Interviewer: The target is a winged helix-turn-helix domain-containing protein from Haloferacales: MSETWDAAGYIASSRYRLAVCKLLARNGPDLPSRIAEELDLAQPHVSRALSELRERDIVELLVPESQQKGRLYGLTGDGQAALARLRGQAVNVEFVDESRFPHANLLDYLLDAHESELRLAISHHEDRTDVYLAADAAARTHDEESISSLVASLETDGCDGVESSVVGRTTFVVRGLEGATLVQLPTDCDEDVFLSLERGADVSVESFVENCQAHLSTEN

The starting binder is a nanobody: EVQLVESGGGLVQPGGSLRLSCAASDYTSSIVGMGWYRQAPGKGREFVAAIFWGIYTFYADSVKGRFTISRDNSKNTVYLQMNSLRAEDTAVYYCAAVEEGAPDPDYWGQGTQVTVSS

Co-folded model of the target and the binder:
Amino acid sequence: MSETWDAAGYIASSRYRLAVCKLLARNGPDLPSRIAEELDLAQPHVSRALSELRERDIVELLVPESQQKGRLYGLTGDGQAALARLRGQAVNVEFVDESRFPHANLLDYLLDAHESELRLAISHHEDRTDVYLAADAAARTHDEESISSLVASLETDGCDGVESSVVGRTTFVVRGLEGATLVQLPTDCDEDVFLSLERGADVSVESFVENCQAHLSTEN
Amino acid sequence: EVQLVESGGGLVQPGGSLRLSCAASDYTSSIVGMGWYRQAPGKGREFVAAIFWGIYTFYADSVKGRFTISRDNSKNTVYLQMNSLRAEDTAVYYCAAVEEGAPDPDYWGQGTQVTVSS
């Protein structure tokens, strides 16, 4: 009986605690350095989150307390139950800079040829979403919630979904919104790329899409 | 300073419904979670429901399936829809909010009385 959040709230109140718990649930027990590398976070943030979670019995050290190397952490049963109580859209959104966006060739092209039109780029996987915000858009009210809602509204059936037996599969989708033009480019079974452009950009849609697709298929 | 103002409490018959609202007066982007606690006479304050990041919800077992928490588009107001109310739901309901990283709610409302009685 406490005025504190229960374990689910404690997990959810910190971006770091939430990310660490979700990773441990997905991948199983791991080392602080590996967790930090996988999440692209500074290790001190991960170590602090693990310490906080351990104090609440949400994670546990799986090796003897005296062991100083190879300190393996995992979710407790209570931790797994607490994480499972979080109901929400399963979108793990991370805002990234140019160097960490998964499609460097595409982003280089966009910044070279369409810098003034590009608002954001999204690489969406089933369990992770990387977002690059153009400089102008970074000053706006984009946040994790708004991106999660956008991506959720745009999800597709994946590579098993065939739209037409007469003319073949969808290779791109363009949506005109009041504030932006959205271009969706399926890349494989598990990934979609979404591009948001300023409304009214002087861009031939077919030519733009063709150039983007060419840069997605470039291996390096 | 963030201040939380609850509304919507009242007297209702068993099986009835009631909707609570909580508005944050000086909302900041550092608020990542909002939710509800309740306190019955002679008991400690207990967790009811919360919504974090606008998308993650969770509930106390005693209210799961009967209560629904939501947040409006402005992100400064949360609602608690309470259905199938029971006598044991009678309590003062407190809105709470938490800043990112904090271990416990940082802000509390004054509370609103909900009474379930025939």

Where do they meet?

Designer: Target W5 lies against binder Y37, F47, A50, F52, V98 and P105. Binder CDR2 and CDR3 meet the target's stretch from A8 to K22, and CDR2 also reaches target R85 to R87. Numbering is sequential along each chain, not an antibody scheme. All structures and binding effects here are computed predictions, not laboratory measurements.

Interviewer: Each step mutates the best design so far, the parent. What does Y56->E in CDR2 do?

Designer: It is predicted to be very harmful. The parent's tyrosine rests on target L18 and L86 and hydrogen-bonds to K22, while the variant cannot be placed reliably. Glutamate could in principle pair with the lysine, but probably cannot replace a ring against the leucines.

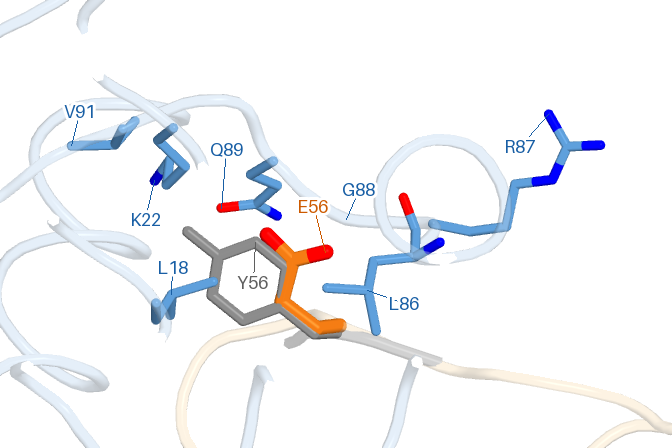
Y56->E on the parent's pose near target L18, K22 and L86, with the old side chain gray, the new one orange and target residues blue. Throughout, dashed lines are the polar contacts of just the one model drawn; some don't hold up in repeat predictions, and the text doesn't count them.

Interviewer: And I55->K, next door?

Designer: This is computed to be favorable and becomes the parent. Isoleucine only grazes the target. Lysine lies against target Q89, V91 and E126, hydrogen-bonds to the E126 backbone and pairs its own backbone with that of Q89. Binder Y56 also gains a hydrogen bond to E126. A longer side chain with a polar tip seems to suit these loops.

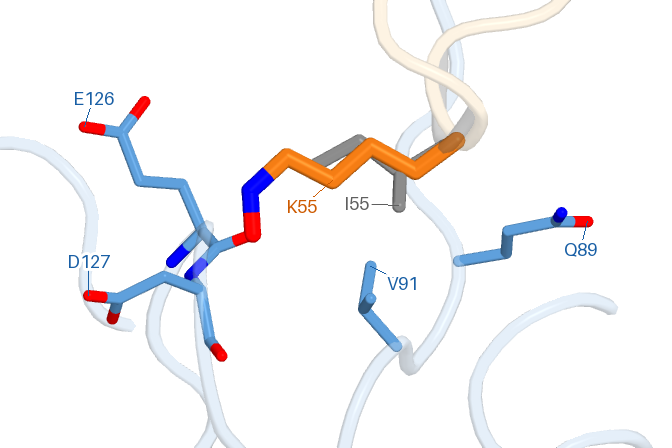
I55->K in the new pose, beside target Q89, V91 and E126.

Interviewer: What about V98->K in CDR3?

Designer: The prediction is strongly unfavorable. Valine sits against target W5 and S13, and with lysine no dependable complex emerges. A long, charged side chain is probably hard to accommodate there.

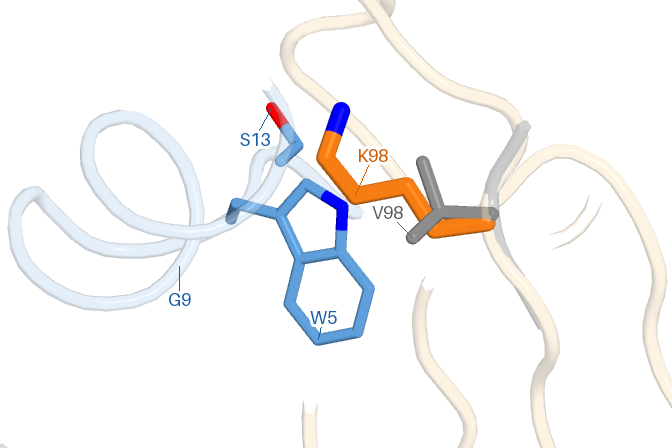
V98->K on the parent's pose, with target W5, G9 and S13.

Interviewer: How does F52->M/P103->L, spanning CDR2 and CDR3, fare?

Designer: Together they are predicted to be very harmful. In the parent, F52 covers target W5, G9, A12 and S13, and P103 touches target Y10. The variant's placement is uncertain. Losing the flat ring or the proline's rigidity could each be responsible.

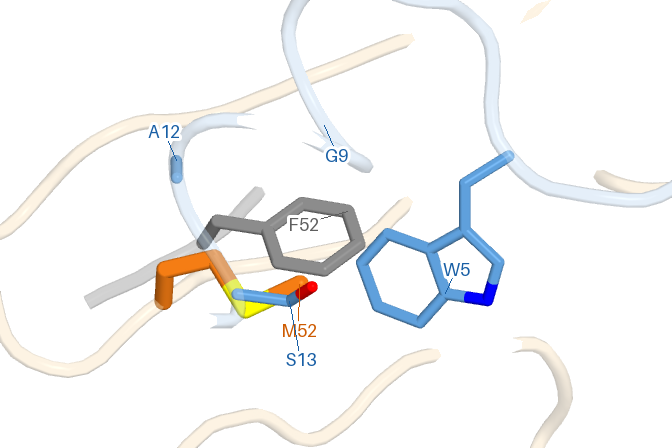
F52->M among target W5, G9, A12 and S13.

Interviewer: What happens with F58->D in CDR2?

Designer: It is predicted to be harmless, with no real gain, so the parent stays. Phenylalanine touches target D6, A8, G9, R85 and L86. Aspartate keeps A8 and forms a salt bridge with R85, but sits near the like charge of D6. Elsewhere, new bonds reach target T4 and R56, while binder Y56 loses its bond to target E126. These changes may cancel out.

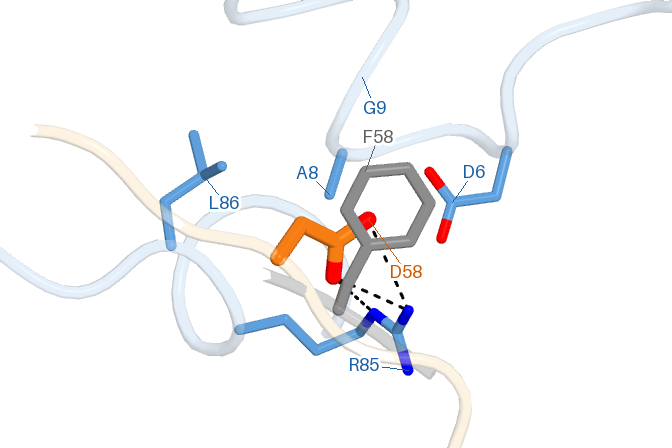
F58->D beside target D6, A8 and R85.

Interviewer: And F52->S/D104->P?

Designer: That pair is computed to be highly unfavorable. No trustworthy pose results. Serine is much smaller than the ring it replaces, and proline may distort CDR3 where D104 touches target T4 and hydrogen-bonds to the W5 backbone. This step cannot separate the two effects.

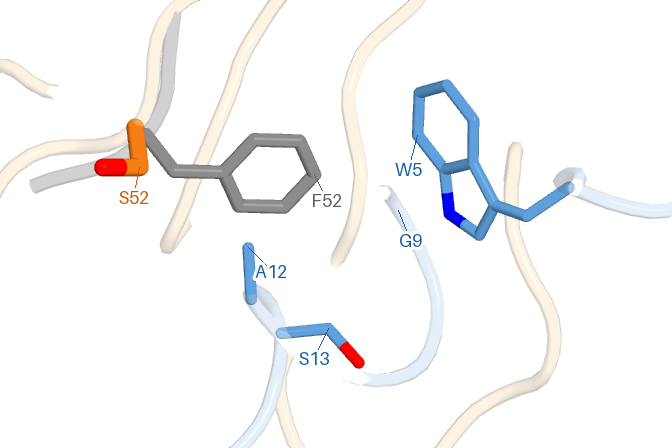
F52->S on the parent's pose, with target W5, G9, A12 and S13.

Interviewer: What comes of V32->N/T57->P, in CDR1 and CDR2?

Designer: A very harmful effect is predicted. The parent's V32 touches target S13, and T57 makes a backbone hydrogen bond with target R87, whereas the variant has no convincing placement. Proline lacks an amide hydrogen and restricts the backbone, so it could disrupt that pairing, though the polar asparagine may also contribute.

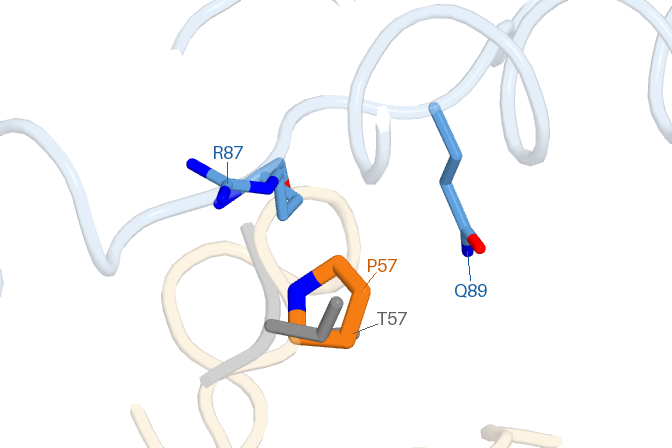
T57->P on the parent's pose, beside target R87 and Q89.

Interviewer: How about F58->N?

Designer: It is predicted to be helpful, and joins K55 in the parent. Asparagine trades the ring's contacts for one with target W5, and binder framework residue D61 gains a salt bridge to target R85. Since aspartate is also tolerated, the ring appears dispensable. The neutral amide may do better because it brings no negative charge near target D6.

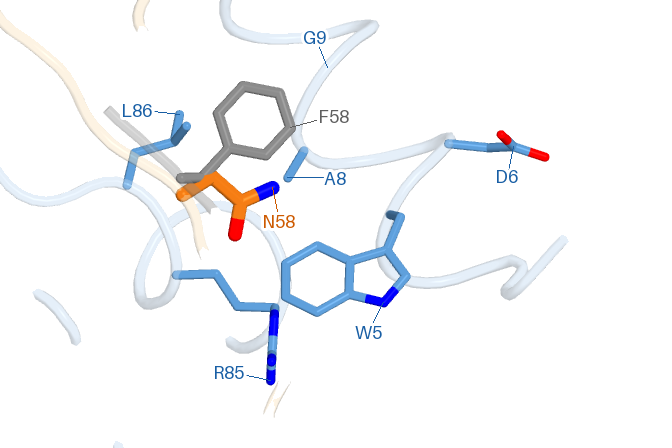
F58->N with target W5, D6 and R85.

Interviewer: What does Y56->I/P103->V do?

Designer: It is computed to be strongly unfavorable. The parent's Y56 touches target L18 and G88 and hydrogen-bonds to K22 and E126. Isoleucine instead meets target L86 and A90, and binder K55 loses its backbone bond to target Q89. Valine at 103 still touches target Y10.

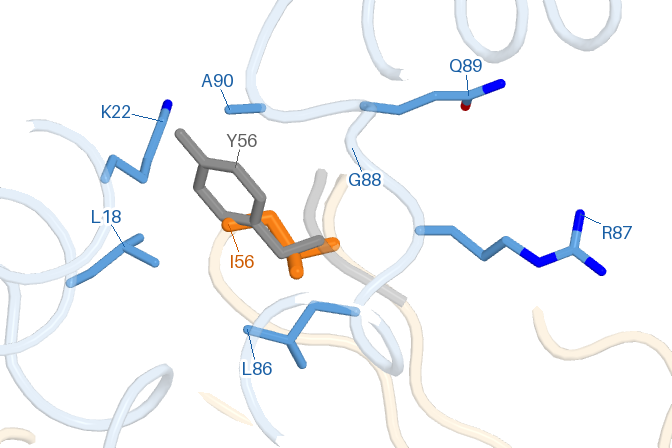
Y56->I among target L18, K22, L86 and A90.

Interviewer: And P103->V alone?

Designer: It is predicted to be harmful, though less so than the pair, which suggests that Y56->I adds damage of its own. The contact with target Y10 remains, but binder V98 loses touch with target S13. Proline may help by holding CDR3 in shape.

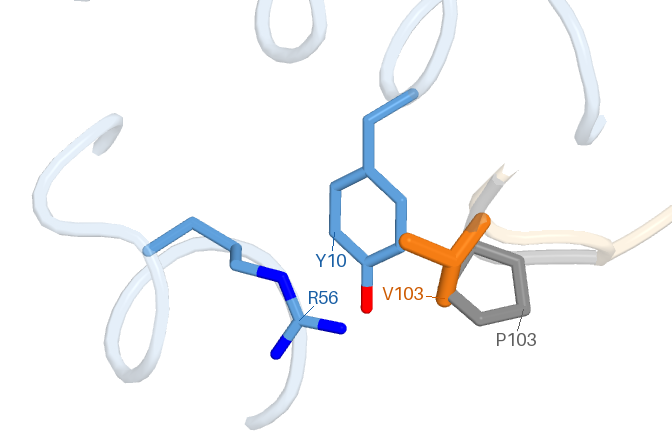
P103->V near target Y10 and R56.

Interviewer: What about its neighbor, D104->S?

Designer: That is computed to be neutral, and is not carried forward. In this parent the aspartate has no consistent partner, and serine only brushes target E3, T4 and W5. Binder F47 loses its contact with W5 at no apparent cost.

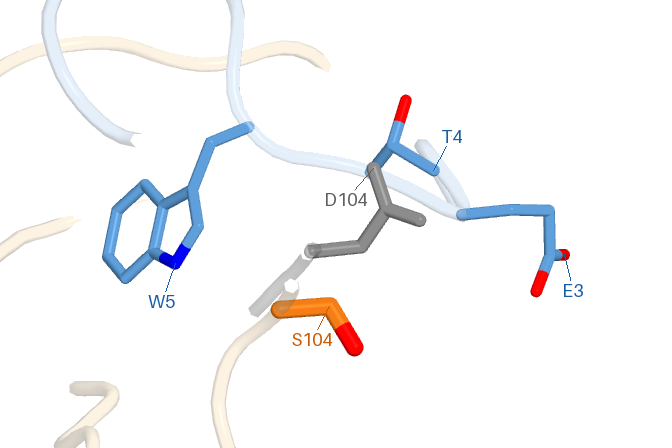
D104->S beside target E3, T4 and W5.

Interviewer: How does V98->A/D104->S turn out?

Designer: The combination is predicted to be helpful, and both mutations enter the parent. Position 98 now touches target W5 instead of S13, and S104 rests on target T4. Binder Y37 and A102 gain hydrogen bonds to target E3 and W5 respectively, while F47 and P103 lose their contacts with W5 and Y10. Because serine alone changes little, alanine seems to matter, by itself or in partnership. Its small size may let the target's N-terminal segment settle closer.

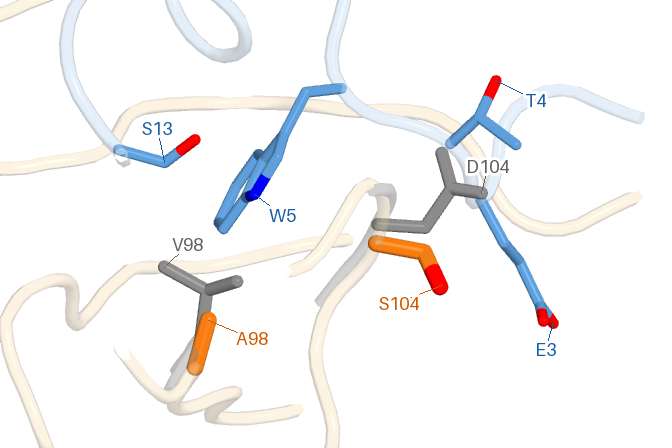
V98->A/D104->S with target E3, T4, W5 and S13.

Interviewer: And F52->D/Y56->F?

Designer: These are computed to be very unfavorable. The binder can no longer be positioned with confidence. Aspartate puts a charge where a ring covers target W5, G9, A12 and S13, and phenylalanine lacks the hydroxyl that bonds to target K22. Either mutation could account for the loss.

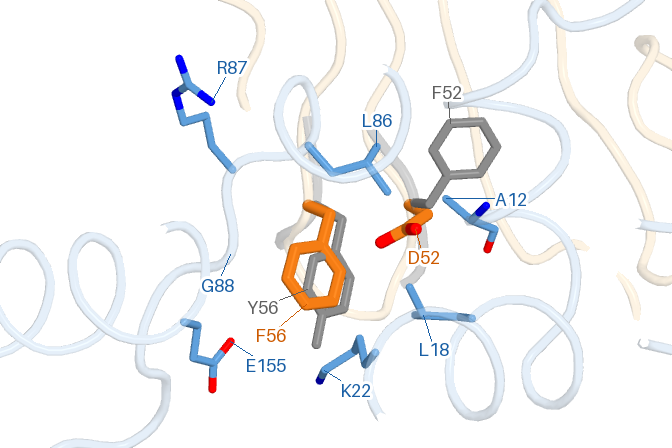
F52->D/Y56->F on the parent's pose, near target A12, L18 and K22.

Interviewer: What does K55->H change?

Designer: Very little: it is predicted to be harmless, and lysine stays. Histidine keeps the contacts with target V91 and the E126 backbone, and adds packing and a backbone bond with Q89. Binder P103 regains target Y10, but N58 loses a hydrogen bond that it makes to target R85 in this parent. Either side chain seems able to bridge these loops.

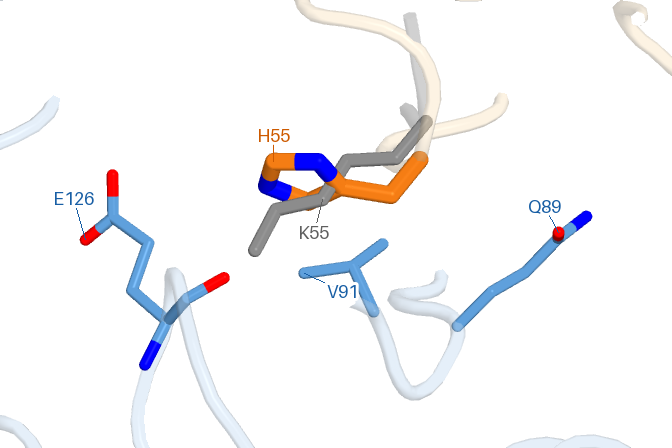
K55->H beside target Q89, V91 and E126.

Interviewer: And W53->Y in CDR2?

Designer: It is computed to be unfavorable. Tryptophan hydrogen-bonds to the backbone of target A12 and lies against R15. Tyrosine bonds to both backbones but rests on A12 instead, and binder Y37 loses its packing with target E3. The broad ring against arginine may be worth more than the added hydrogen bond.

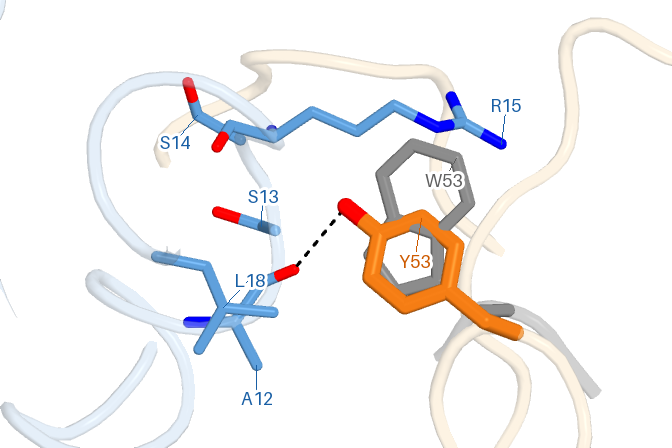
W53->Y with target A12, S13, S14 and R15.

Interviewer: Which design is best overall?

Designer: The one carrying I55->K/F58->N/V98->A/D104->S, which is computed to be far more favorable than the start: EVQLVESGGGLVQPGGSLRLSCAASDYTSSIVGMGWYRQAPGKGREFVAAIFWGKYTNYADSVKGRFTISRDNSKNTVYLQMNSLRAEDTAVYYCAAAEEGAPSPDYWGQGTQVTVSS

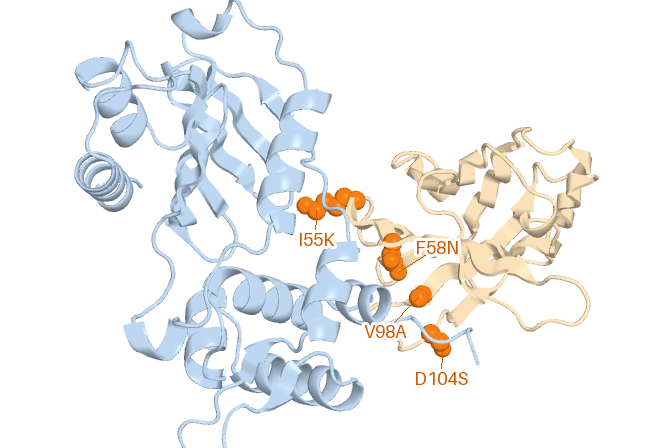
The final complex, with the target pale blue, the binder pale orange and side chains that differ from the start as orange spheres.

Interviewer: So what does this target want from a binder?

Designer: The predictions favor aromatic residues in CDR2: F52 over target W5, G9, A12 and S13, W53 against R15, and Y56 reaching L18 and K22. The case for F52 is less direct, since it only changes alongside other mutations. Around these, they favor lysine or histidine at 55, toward target V91 and E126, and a neutral polar asparagine at 58, which in the final model hydrogen-bonds to target D6 and R85. Binder T57 pairs with the backbone of target R87.

In CDR3, they favor a small alanine at 98 against target W5, together with serine at 104, and proline at 103. Binder E100 and R45 form salt bridges with target R15 and E3, although no step tests them. The predictions argue against lysine at 98, glutamate at 56, tyrosine at 53 and valine at 103, and, less certainly, against losing the ring at 52 or putting proline at 57 or 104.